# Tuning an antibody Fv against a Rhizobium DUF982 protein

The starting design is an antibody Fv, with heavy and light variable domains, modelled against a DUF982 domain-containing protein from Rhizobium. All structures and shifts in binding here come from computation, not experiment.

Target: MPELSPVPIKEISAQIHGVGGYKTVHTVADLAGILMSNNWPKKAGDPFFQRAIAACLTALEVQGQGEKARKAFVDAARKAGITVLPDDAVRH

Starting design: VH: EVQLVESGGDLVKPGGSLKLSCAASGFTFSAYWMSWVRQTPDKRLEWVATISADGSSTYYPDTVKGRFTISRDNAKNTLYLQMSSLKSEDTAMYYCTRPINLGSVTLGVFHYWGQGTSVTVSS VL: NIMMTQSPSSLAVSAGEKVTMNCKSSQSLFDTELQQNKLAWYQQKPGQSPKLLIYWAAIRLSGVPDRFTGSGSGTDFTLTISSVQTEDLAVYYCHQLLRVDSTTFGGGTKLEIK

Computed backbone of the complex, before any changes:
């Protein structure tokens, strides 16, 4: 049966499995999955987490705006102490 | 654009039956759980039924269990509510609703609502 | 079933005033896996269907003005409108969705503008 389109994004790797433990994803649906996973350290009361969830929802509903969701995810990851590549590497 | 259009509301006598329909468009209907929610004349909202995306699971509150049946036809993008043994307290506006999905996860909030179809159960 | 109690049942305020309305559940709505409270707020303007404003107690749906704020946790929740506008005249409902088979609404708070 047809599934919702996952909305593509520029590749991102998030360090959610400890040192060297990166998960690489290419879609907004996968970003939402990481945010909702048990590997995400601080969900309760975190406005960065909430904005990232909201941005993922918007992107999935409109079937677009994947880069806005990706940016909100990067912001939430940085607040939560999660390294993201290539975004964190490019800053150096 | 997501649209939900309910139909089939009518005036019926107690003990009667009625089947409501909800025509869905603007989204992949088969990917979404769907629900019916009713609003009684005193403006209270009451959840009535929920059906899983593939139709394999259905859920009801005790107030309607055994009298109402939710179903769907994914080929026709249509949700149904079969009501039987109707009572005066079933008088309400009946809304078709669609939840939020985040990827493969359904959040269960009622995001989109139709305009409703009115059911009156009266002698 | 989880009972949902809203207060006050109605209130009237002038445009520009701050409004706070409360919702209390008979048991905790906190989901330990998601680390979120499974509570939503809806607005229903006269003659319209309900409209989702806030989910997971505090997340505004896209397009909802930032004057609407949801807060609280566990069993006590609040919807705040920081500066009421005339178009905010509505009944507001809270809704618990902790379990798929027993989701319930509060009785509503009617907001009127003087």
């Amino acid at each position: 049966m047809p599934e919702l389109s996952p909305v593509p994004i520029k590749e991102i790797s998030a360090q959610i499995h400890g040192v060297g433990g990166y998960k690489t994803v290419h879609t907004v649906a996968d970003l939402a999955g990481i945010l909702m996973s048990n590997n995400w350290p601080k969900k309760a009361g975190d406005p960065f987490f909430q904005r990232a969830i909201a941005a993922c929802l918007t992107a999935l509903e409109v079937q677009g705006q994947g880069e806005k969701a990706r940016k909100a995810f990067v912001d939430a990851a940085r607040k939560a102490g999660i390294t993201v590549l290539p975004d964190d590497a490019v800053r150096h | 654009e997501v649209q939900l259009v309910e139909s089939g509301g009518d005036l019926v006598k107690p003990g009667g039956s009625l089947k409501l329909s909800c025509a869905a468009s603007g989204f992949t209907f088969s990917a979404y759980w769907m629900s019916w929610v009713r609003q009684t004349p005193d403006k209270r909202l009451e959840w009535v039924a929920t059906i899983s995306a593939d139709g394999s699971s259905t859920y009801y509150p005790d107030t309607v269990k055994g009298r109402f049946t939710i179903s769907r036809d994914n080929a026709k993008n249509t949700l149904y509510l079969q009501m039987s043994s109707l009572k005066s307290e079933d008088t309400a506006m009946y809304y078709c609703t669609r939840p939020i999905n985040l990827g493969s996860v359904t959040l269960g909030v009622f995001h989109y609502w139709g305009q409703g179809t009115s059911v009156t159960v009266s002698s | 079933n989880i009972m949902m109690t809203q207060s006050p049942s109605s209130l009237a305020v002038s445009a520009g005033e701050k409004v706070t309305m409360n919702c209390k559940s008979s048991q905790s709505l906190f989901d330990t896996e998601l680390q979120q409270n499974k509570l939503a707020w809806y607005q229903q303007k006269p003659g319209q269907s309900p409209k989702l404003l806030i989910y997971w107690a505090a997340i505004r749906l896209s397009g909802v003005p930032d004057r609407f704020t949801g807060s609280g946790s566990g069993t006590d929740f609040t919807l705040t409108i920081s500066s009421v506008q005339t178009e905010d005249l509505a009944v507001y409902y809270c809704h618990q969705l902790l379990r798929v088979d027993s989701t319930t609404f509060g009785g509503g708070t009617k907001l009127e503008i003087k």

Numbering runs sequentially along each chain rather than following an antibody scheme. Binder residues are marked heavy or light, and unmarked residues belong to the target.

The Fv sits across a largely hydrophobic helical face. From CDR-H3, heavy L102 rests against M36, I53, C56 and L57, with heavy I100 also on L57 and heavy V105 on M36. Light Y55, W56 and I59 cover more of this face, including F49 and Q50. At the margins, heavy R98 forms a salt bridge with E61, heavy A31 and Y32 meet L4, and light Q36 hydrogen-bonds to the backbone of K43 in a target loop.

## 1. Light L61M + light T103Q

Predicted affinity is higher than for the starting design. In CDR-L2, light L61 only grazes L57, whereas the longer, flexible methionine settles against it. Light 103, in CDR-L3, makes no lasting contact as either residue, and light Q35 picks up A44. Better cover of L57 is a plausible cause, though the two changes are not separated. Both go into the running best.

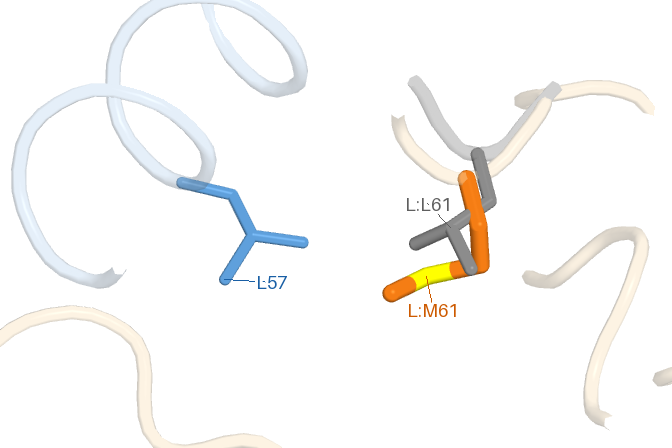
Light L61M beside L57, with the old side chain gray, the new one orange and target residues blue. Dashes in these pictures mark polar contacts in a single prediction; the description keeps to bonds found in a majority of the models.

## 2. Heavy L107F

This variant is inferior to the running best by the score. The CDR-H3 leucine hardly reaches M36, and phenylalanine makes real contact with it. Aromatic rings often pair well with methionine, so the contacts don't explain the loss. Heavy L107 stays.

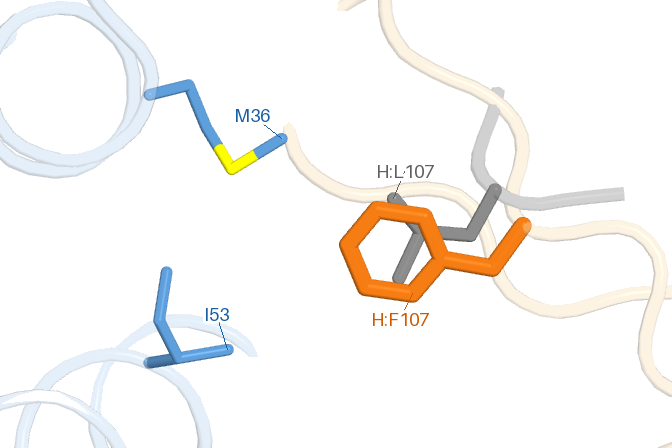
Heavy L107F with target M36 and I53.

## 3. Light Y55F

Removing one hydroxyl raises predicted affinity. The framework tyrosine lies against L57, while phenylalanine reaches both I53 and L57, and heavy H111 also makes contact with E61. A hydroxyl is costly to bury without a hydrogen-bond partner, so the plain ring probably suits these aliphatic neighbors better. Light F55 joins the running best.

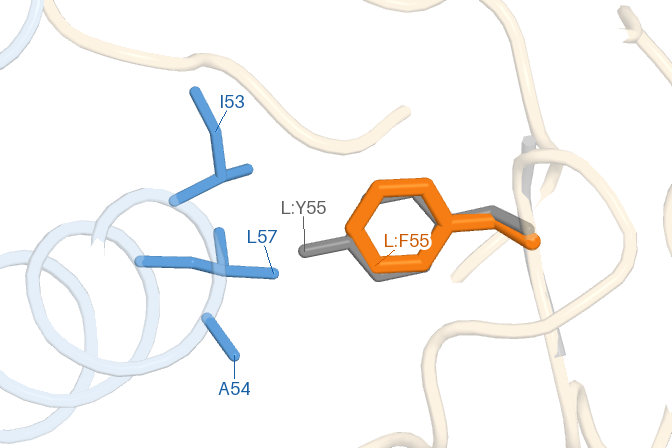
Light Y55F with target I53, A54 and L57.

## 4. Heavy H111Q + heavy Y112R + light M61L

Predicted affinity is essentially unchanged. Heavy R112 turns the tyrosine's hydrogen bond with E61 into a salt bridge, but heavy Q111 mostly gives up the histidine's contact with that same glutamate. Light L61 draws back from L57, while light S62 gains T58. Gains and losses may cancel, or each may be small. None of the changes is kept.

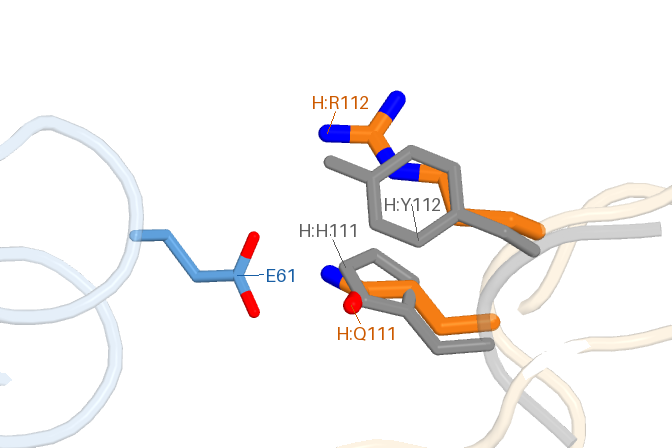
Heavy H111Q and heavy Y112R around target E61.

## 5. Heavy V105I + heavy V109I + light M61I

By the score, this combination is superior. Heavy V105 only brushes M36 in the running best, and isoleucine's extra carbon closes the gap. Heavy 109 has no persistent target contact before or after, and light I61 touches L57 less than methionine does, so close contact there is evidently not essential. The fit at M36 may help, but no change can be credited alone. All three carry forward.

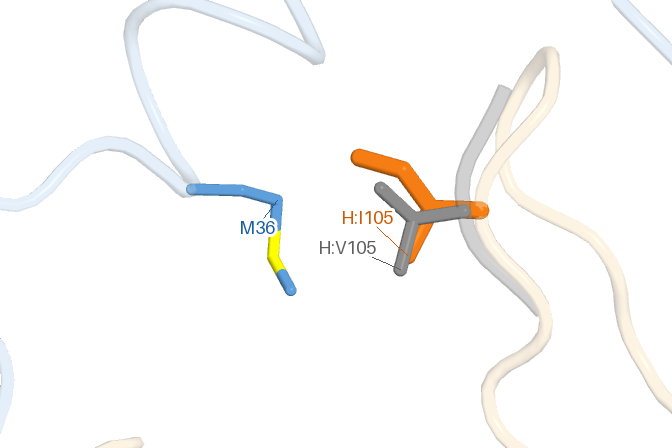
Heavy V105I next to target M36.

## 6. Light F55W + light I61T + light S62G

Predicted affinity falls sharply. Light W55 still meets I53 and L57, but light T61 loses the faint touch on L57 and light G62 loses serine's contact with T58. Heavy L102 comes away from A32 and C56. CDR-L1 shifts too, with light Q35 trading A44 for a hydrogen bond to the K43 backbone, and light Q36 and W56 gain F49. The larger ring or the trimmed CDR-L2 may be altering how the Fv sits. The running best stands.

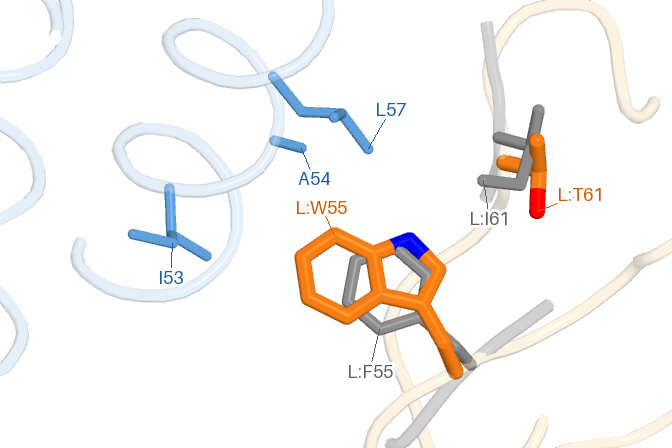
Light F55W and light I61T with target I53, A54 and L57.

## 7. Heavy S104K + light A58I

This pair is far inferior by the score. Locally, both look attractive: heavy K104 forms a salt bridge with D30 where serine has no stable contact, and light I58 presses against Q50, which alanine scarcely reaches. Light Q35 also bonds to the K43 backbone. However, heavy L102 again loses A32 and C56, suggesting that the peripheral gains disturb the central fit. Neither change is kept.

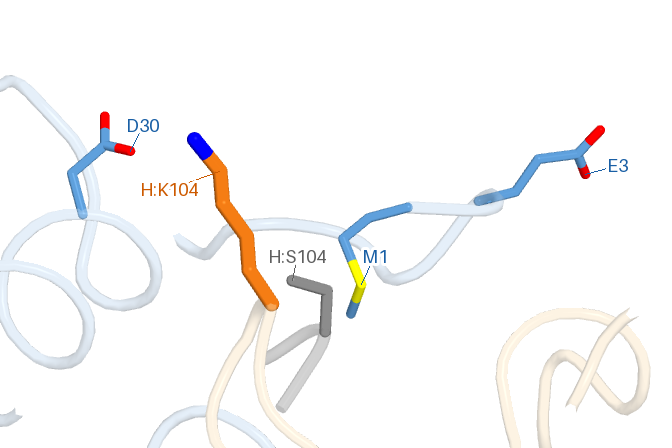
Heavy S104K with target M1, E3 and D30.

## 8. Light Q35R

Predicted affinity is lower with this CDR-L1 change. Glutamine lies against K43 and A44, whereas arginine leaves them and hydrogen-bonds to the W40 backbone. Its neighbors suffer, as light F30 loses A44 and light Q36 loses its bond to the K43 backbone. In this setting, one new bond apparently fails to repay the disruption, and the change is dropped.

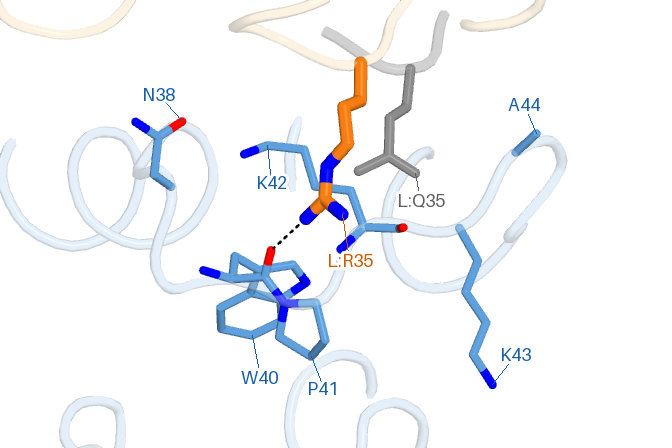
Light Q35R by target N38 and the loop from W40 to A44.

## 9. Heavy R98K + heavy L102D + light F55Y

The variant is far inferior by the score, and the model cannot place it reliably on the target. In the running best, heavy R98 pairs with E61, heavy L102 nestles among A32, M36, I53, C56 and L57, and light F55 covers I53 and L57. A carboxylate in that greasy pocket is the leading suspect, although the shorter lysine and restored hydroxyl could contribute. All three are discarded.

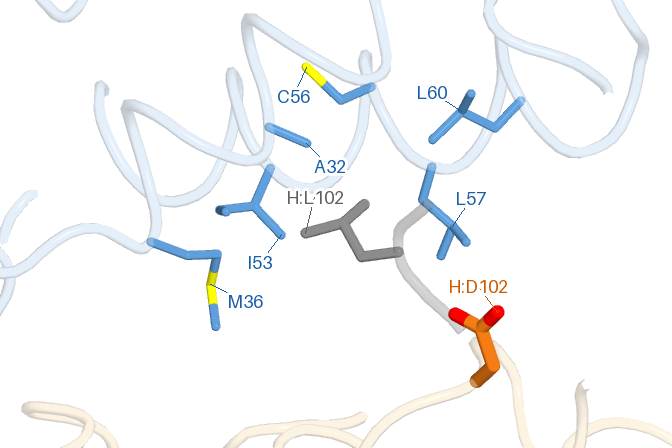
Heavy L102D, with the variant laid onto the earlier pose, among target A32, M36, I53, C56, L57 and L60.

## 10. Light L34D + light F55Y

Here predicted affinity goes down. Light 34, in CDR-L1, only skims M36 and K43 as either leucine or aspartate, so the new acid finds no salt bridge with the lysine. Light Y55 keeps L57 but loses I53. That reverses variant 3 and could account for the decline, though aspartate may add to it. The running best is unchanged.

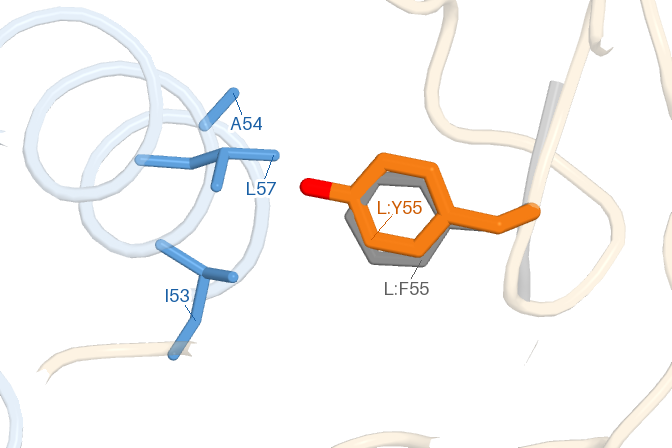
Light F55Y with target I53, A54 and L57.

## 11. Heavy G103K + heavy H111Y + light I59N

Predicted affinity is much lower. Heavy G103 sits just within reach of L60, and its lysine replacement forms a salt bridge with D30. Heavy Y111 contacts E61 more fully than histidine. In CDR-L2, light I59 spans Q50, I53 and A54, but asparagine keeps only Q50.

Heavy L102 also loses I53, C56 and L57. New contacts from heavy I100 to E61, heavy L107 to L57 and light F55 to A54 do not compensate. A polar residue on the helix, or losing a flexible glycine beside heavy L102, could be responsible. Nothing carries forward.

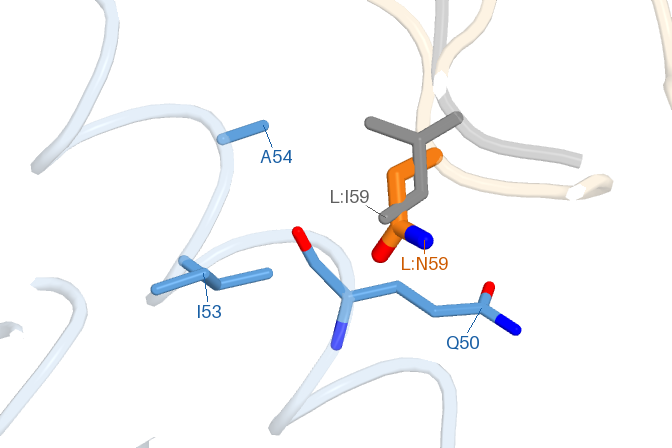
Light I59N with target Q50, I53 and A54.

## 12. Heavy H111Y + light F55M + light I59Q

This set comes out far inferior by the score, with no trustworthy binding position. It replaces the light F55 ring over I53 and L57 with a flexible chain, and light I59 over Q50, I53 and A54 with a polar amide. Heavy H111 has only marginal contact with E61 beforehand. Weakening two supports on one helix seems the likeliest cause, and the variant is set aside.

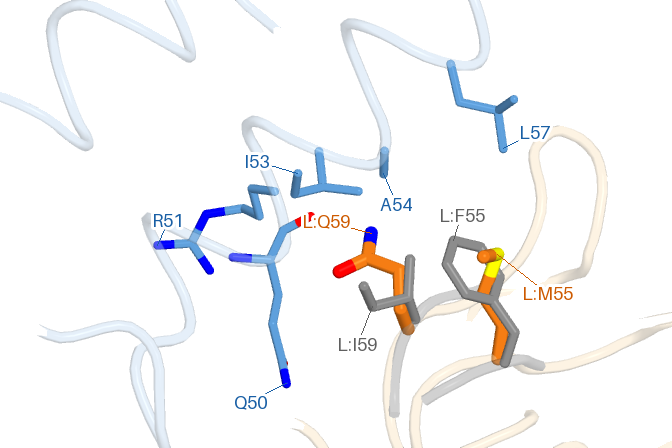
Light I59Q and light F55M, with the variant laid onto the earlier pose, by target Q50, R51, I53, A54 and L57.

## 13. Heavy L102R + light I59T

Predicted affinity drops steeply, and the docking is too uncertain to read new contacts. Arginine brings length and charge to the nonpolar pocket that heavy L102 fills, while threonine offers less hydrophobic surface than light I59 does to I53 and A54. Either could do the damage, so the share of each is unknown. Both original residues stay.

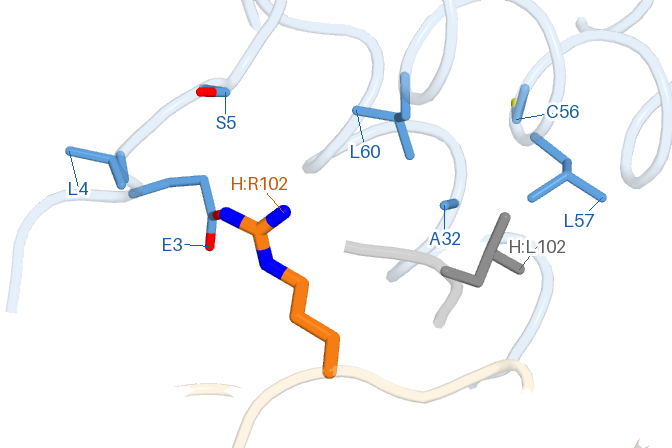
Heavy L102R, with the variant laid onto the earlier pose, near target E3, L4, S5, A32, C56, L57 and L60.

## 14. Light L34F + light A58P

The score marks this pair as inferior. Light F34 makes firm contact with M36, which leucine only approaches, and light P58 remains at the fringe of Q50 like alanine. The contacts show no clear cause, though proline could strain the CDR-L2 backbone. Neither change is adopted.

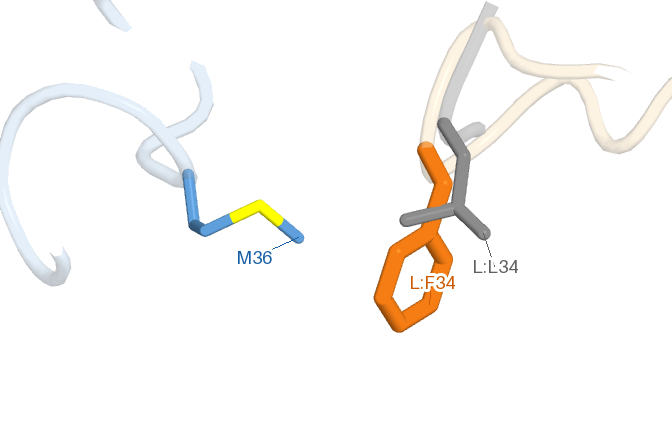
Light L34F next to target M36.

## 15. Light Q35R + light Q36L

Together, these changes give higher predicted affinity. Where light Q35 rests against K43 and A44, arginine hydrogen-bonds to the backbones of N38, W40 and P41, and it lies along K43 despite their like charges. Light L36 gives up glutamine's bond to the K43 backbone for nonpolar contact with K43 and F49, and the light L34 backbone now bonds to K43. These gains seem to outweigh the lost contacts of heavy L102 with A32, heavy I105 with M36 and light F30 with A44.

Arginine alone is unfavorable in variant 8, so leucine makes the difference. It may let arginine engage the loop properly, or it may help independently, as it is not tested alone. The pair enters the running best.

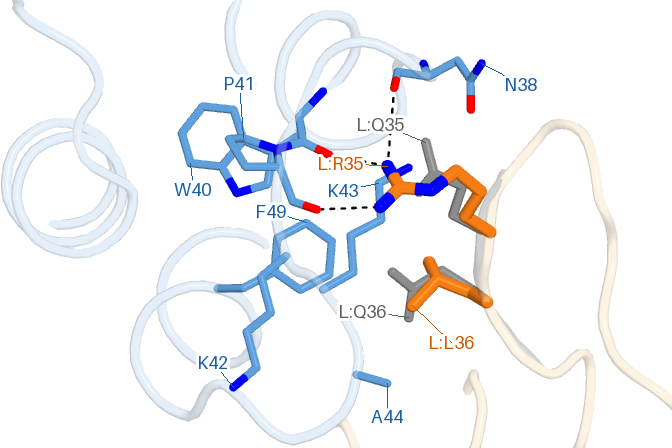
Light Q35R and light Q36L, with the old binder laid onto the new pose, by target N38, W40 to A44, and F49.

## 16. Light F55Y

Restoring tyrosine lowers predicted affinity. The ring still touches I53 and L57, but heavy L102 loses I53 while regaining A32, and heavy N101 gains L4. With variant 3, this isolates the hydroxyl as unfavorable in two backgrounds, presumably because it fits poorly in a nonpolar patch. Light F55 is retained.

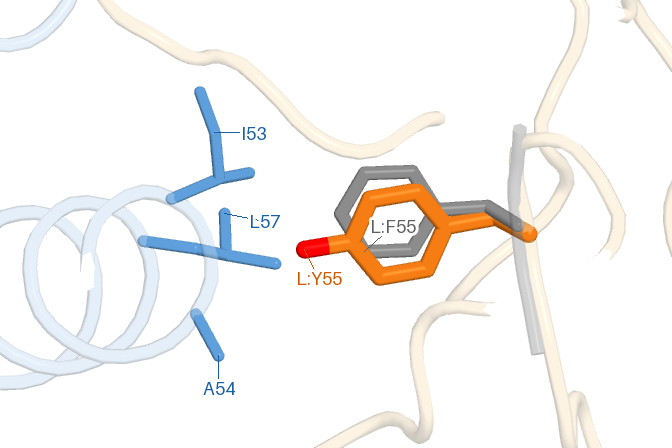
Light F55Y against target I53, A54 and L57.

## 17. Heavy N101L + light L34D + light F55Y

This variant is inferior by the score, and by a wide margin. Heavy N101 has a backbone hydrogen bond with E61, which disappears with leucine, leaving only glancing contact with L4 and L57. Light D34 keeps the backbone bond to K43 but loses M36, and light Y55 still meets I53 and L57. Heavy H111 loses E61, while heavy I105 regains M36. Weaker contact with E61 and M36 probably compounds the tyrosine penalty. The changes are not kept.

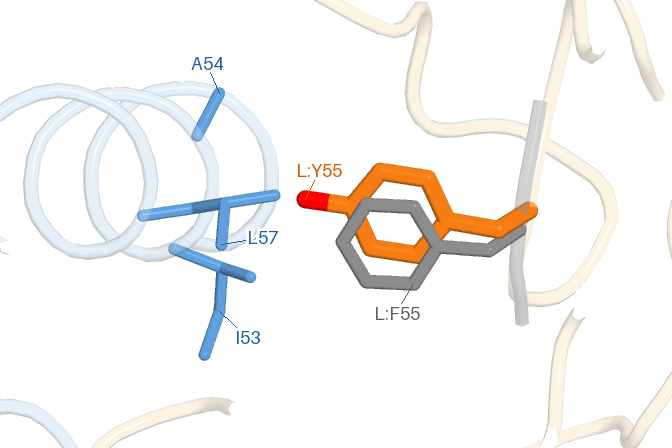
Light F55Y alongside target I53, A54 and L57.

## What this target wants from a binder

The overall best is variant 15, which has a confidently modelled interface and far higher predicted affinity than the start. It carries heavy V105I + V109I and light Q35R + Q36L + Y55F + L61I + T103Q.

Final design: VH: EVQLVESGGDLVKPGGSLKLSCAASGFTFSAYWMSWVRQTPDKRLEWVATISADGSSTYYPDTVKGRFTISRDNAKNTLYLQMSSLKSEDTAMYYCTRPINLGSITLGIFHYWGQGTSVTVSS VL: NIMMTQSPSSLAVSAGEKVTMNCKSSQSLFDTELRLNKLAWYQQKPGQSPKLLIFWAAIRISGVPDRFTGSGSGTDFTLTISSVQTEDLAVYYCHQLLRVDSQTFGGGTKLEIK

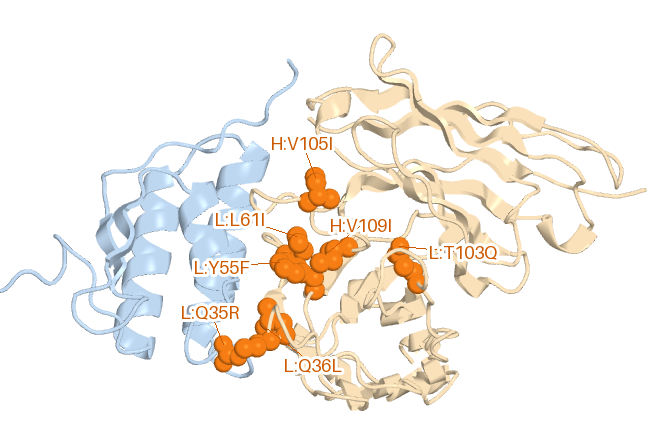
The final complex, with the target pale blue, the binder pale orange and side chains that differ from the start as orange spheres.

The predictions favor a hydrophobic center over M36, I53 and L57: aliphatic side chains at heavy 100, heavy 102 and light 59, tryptophan at light 56, and phenylalanine at light 55. The last is the best supported, since single changes test it in both directions.

At the edges, they favor keeping heavy R98, N101 and H111 around E61, and heavy A31 and Y32 against L4. The loop from N38 to K43 is best met through its backbone, by light R35 accompanied by nonpolar light L36 and L34.

They disfavor charge at heavy 102, polar residues at light 59 and lysines reaching for D30, although each appears only alongside other changes. Extra bulk also needs caution, since variants placing phenylalanine against M36 from heavy 107 or light 34 fare worse. Above all, be wary of a new rim contact that comes with a loosened hydrophobic center.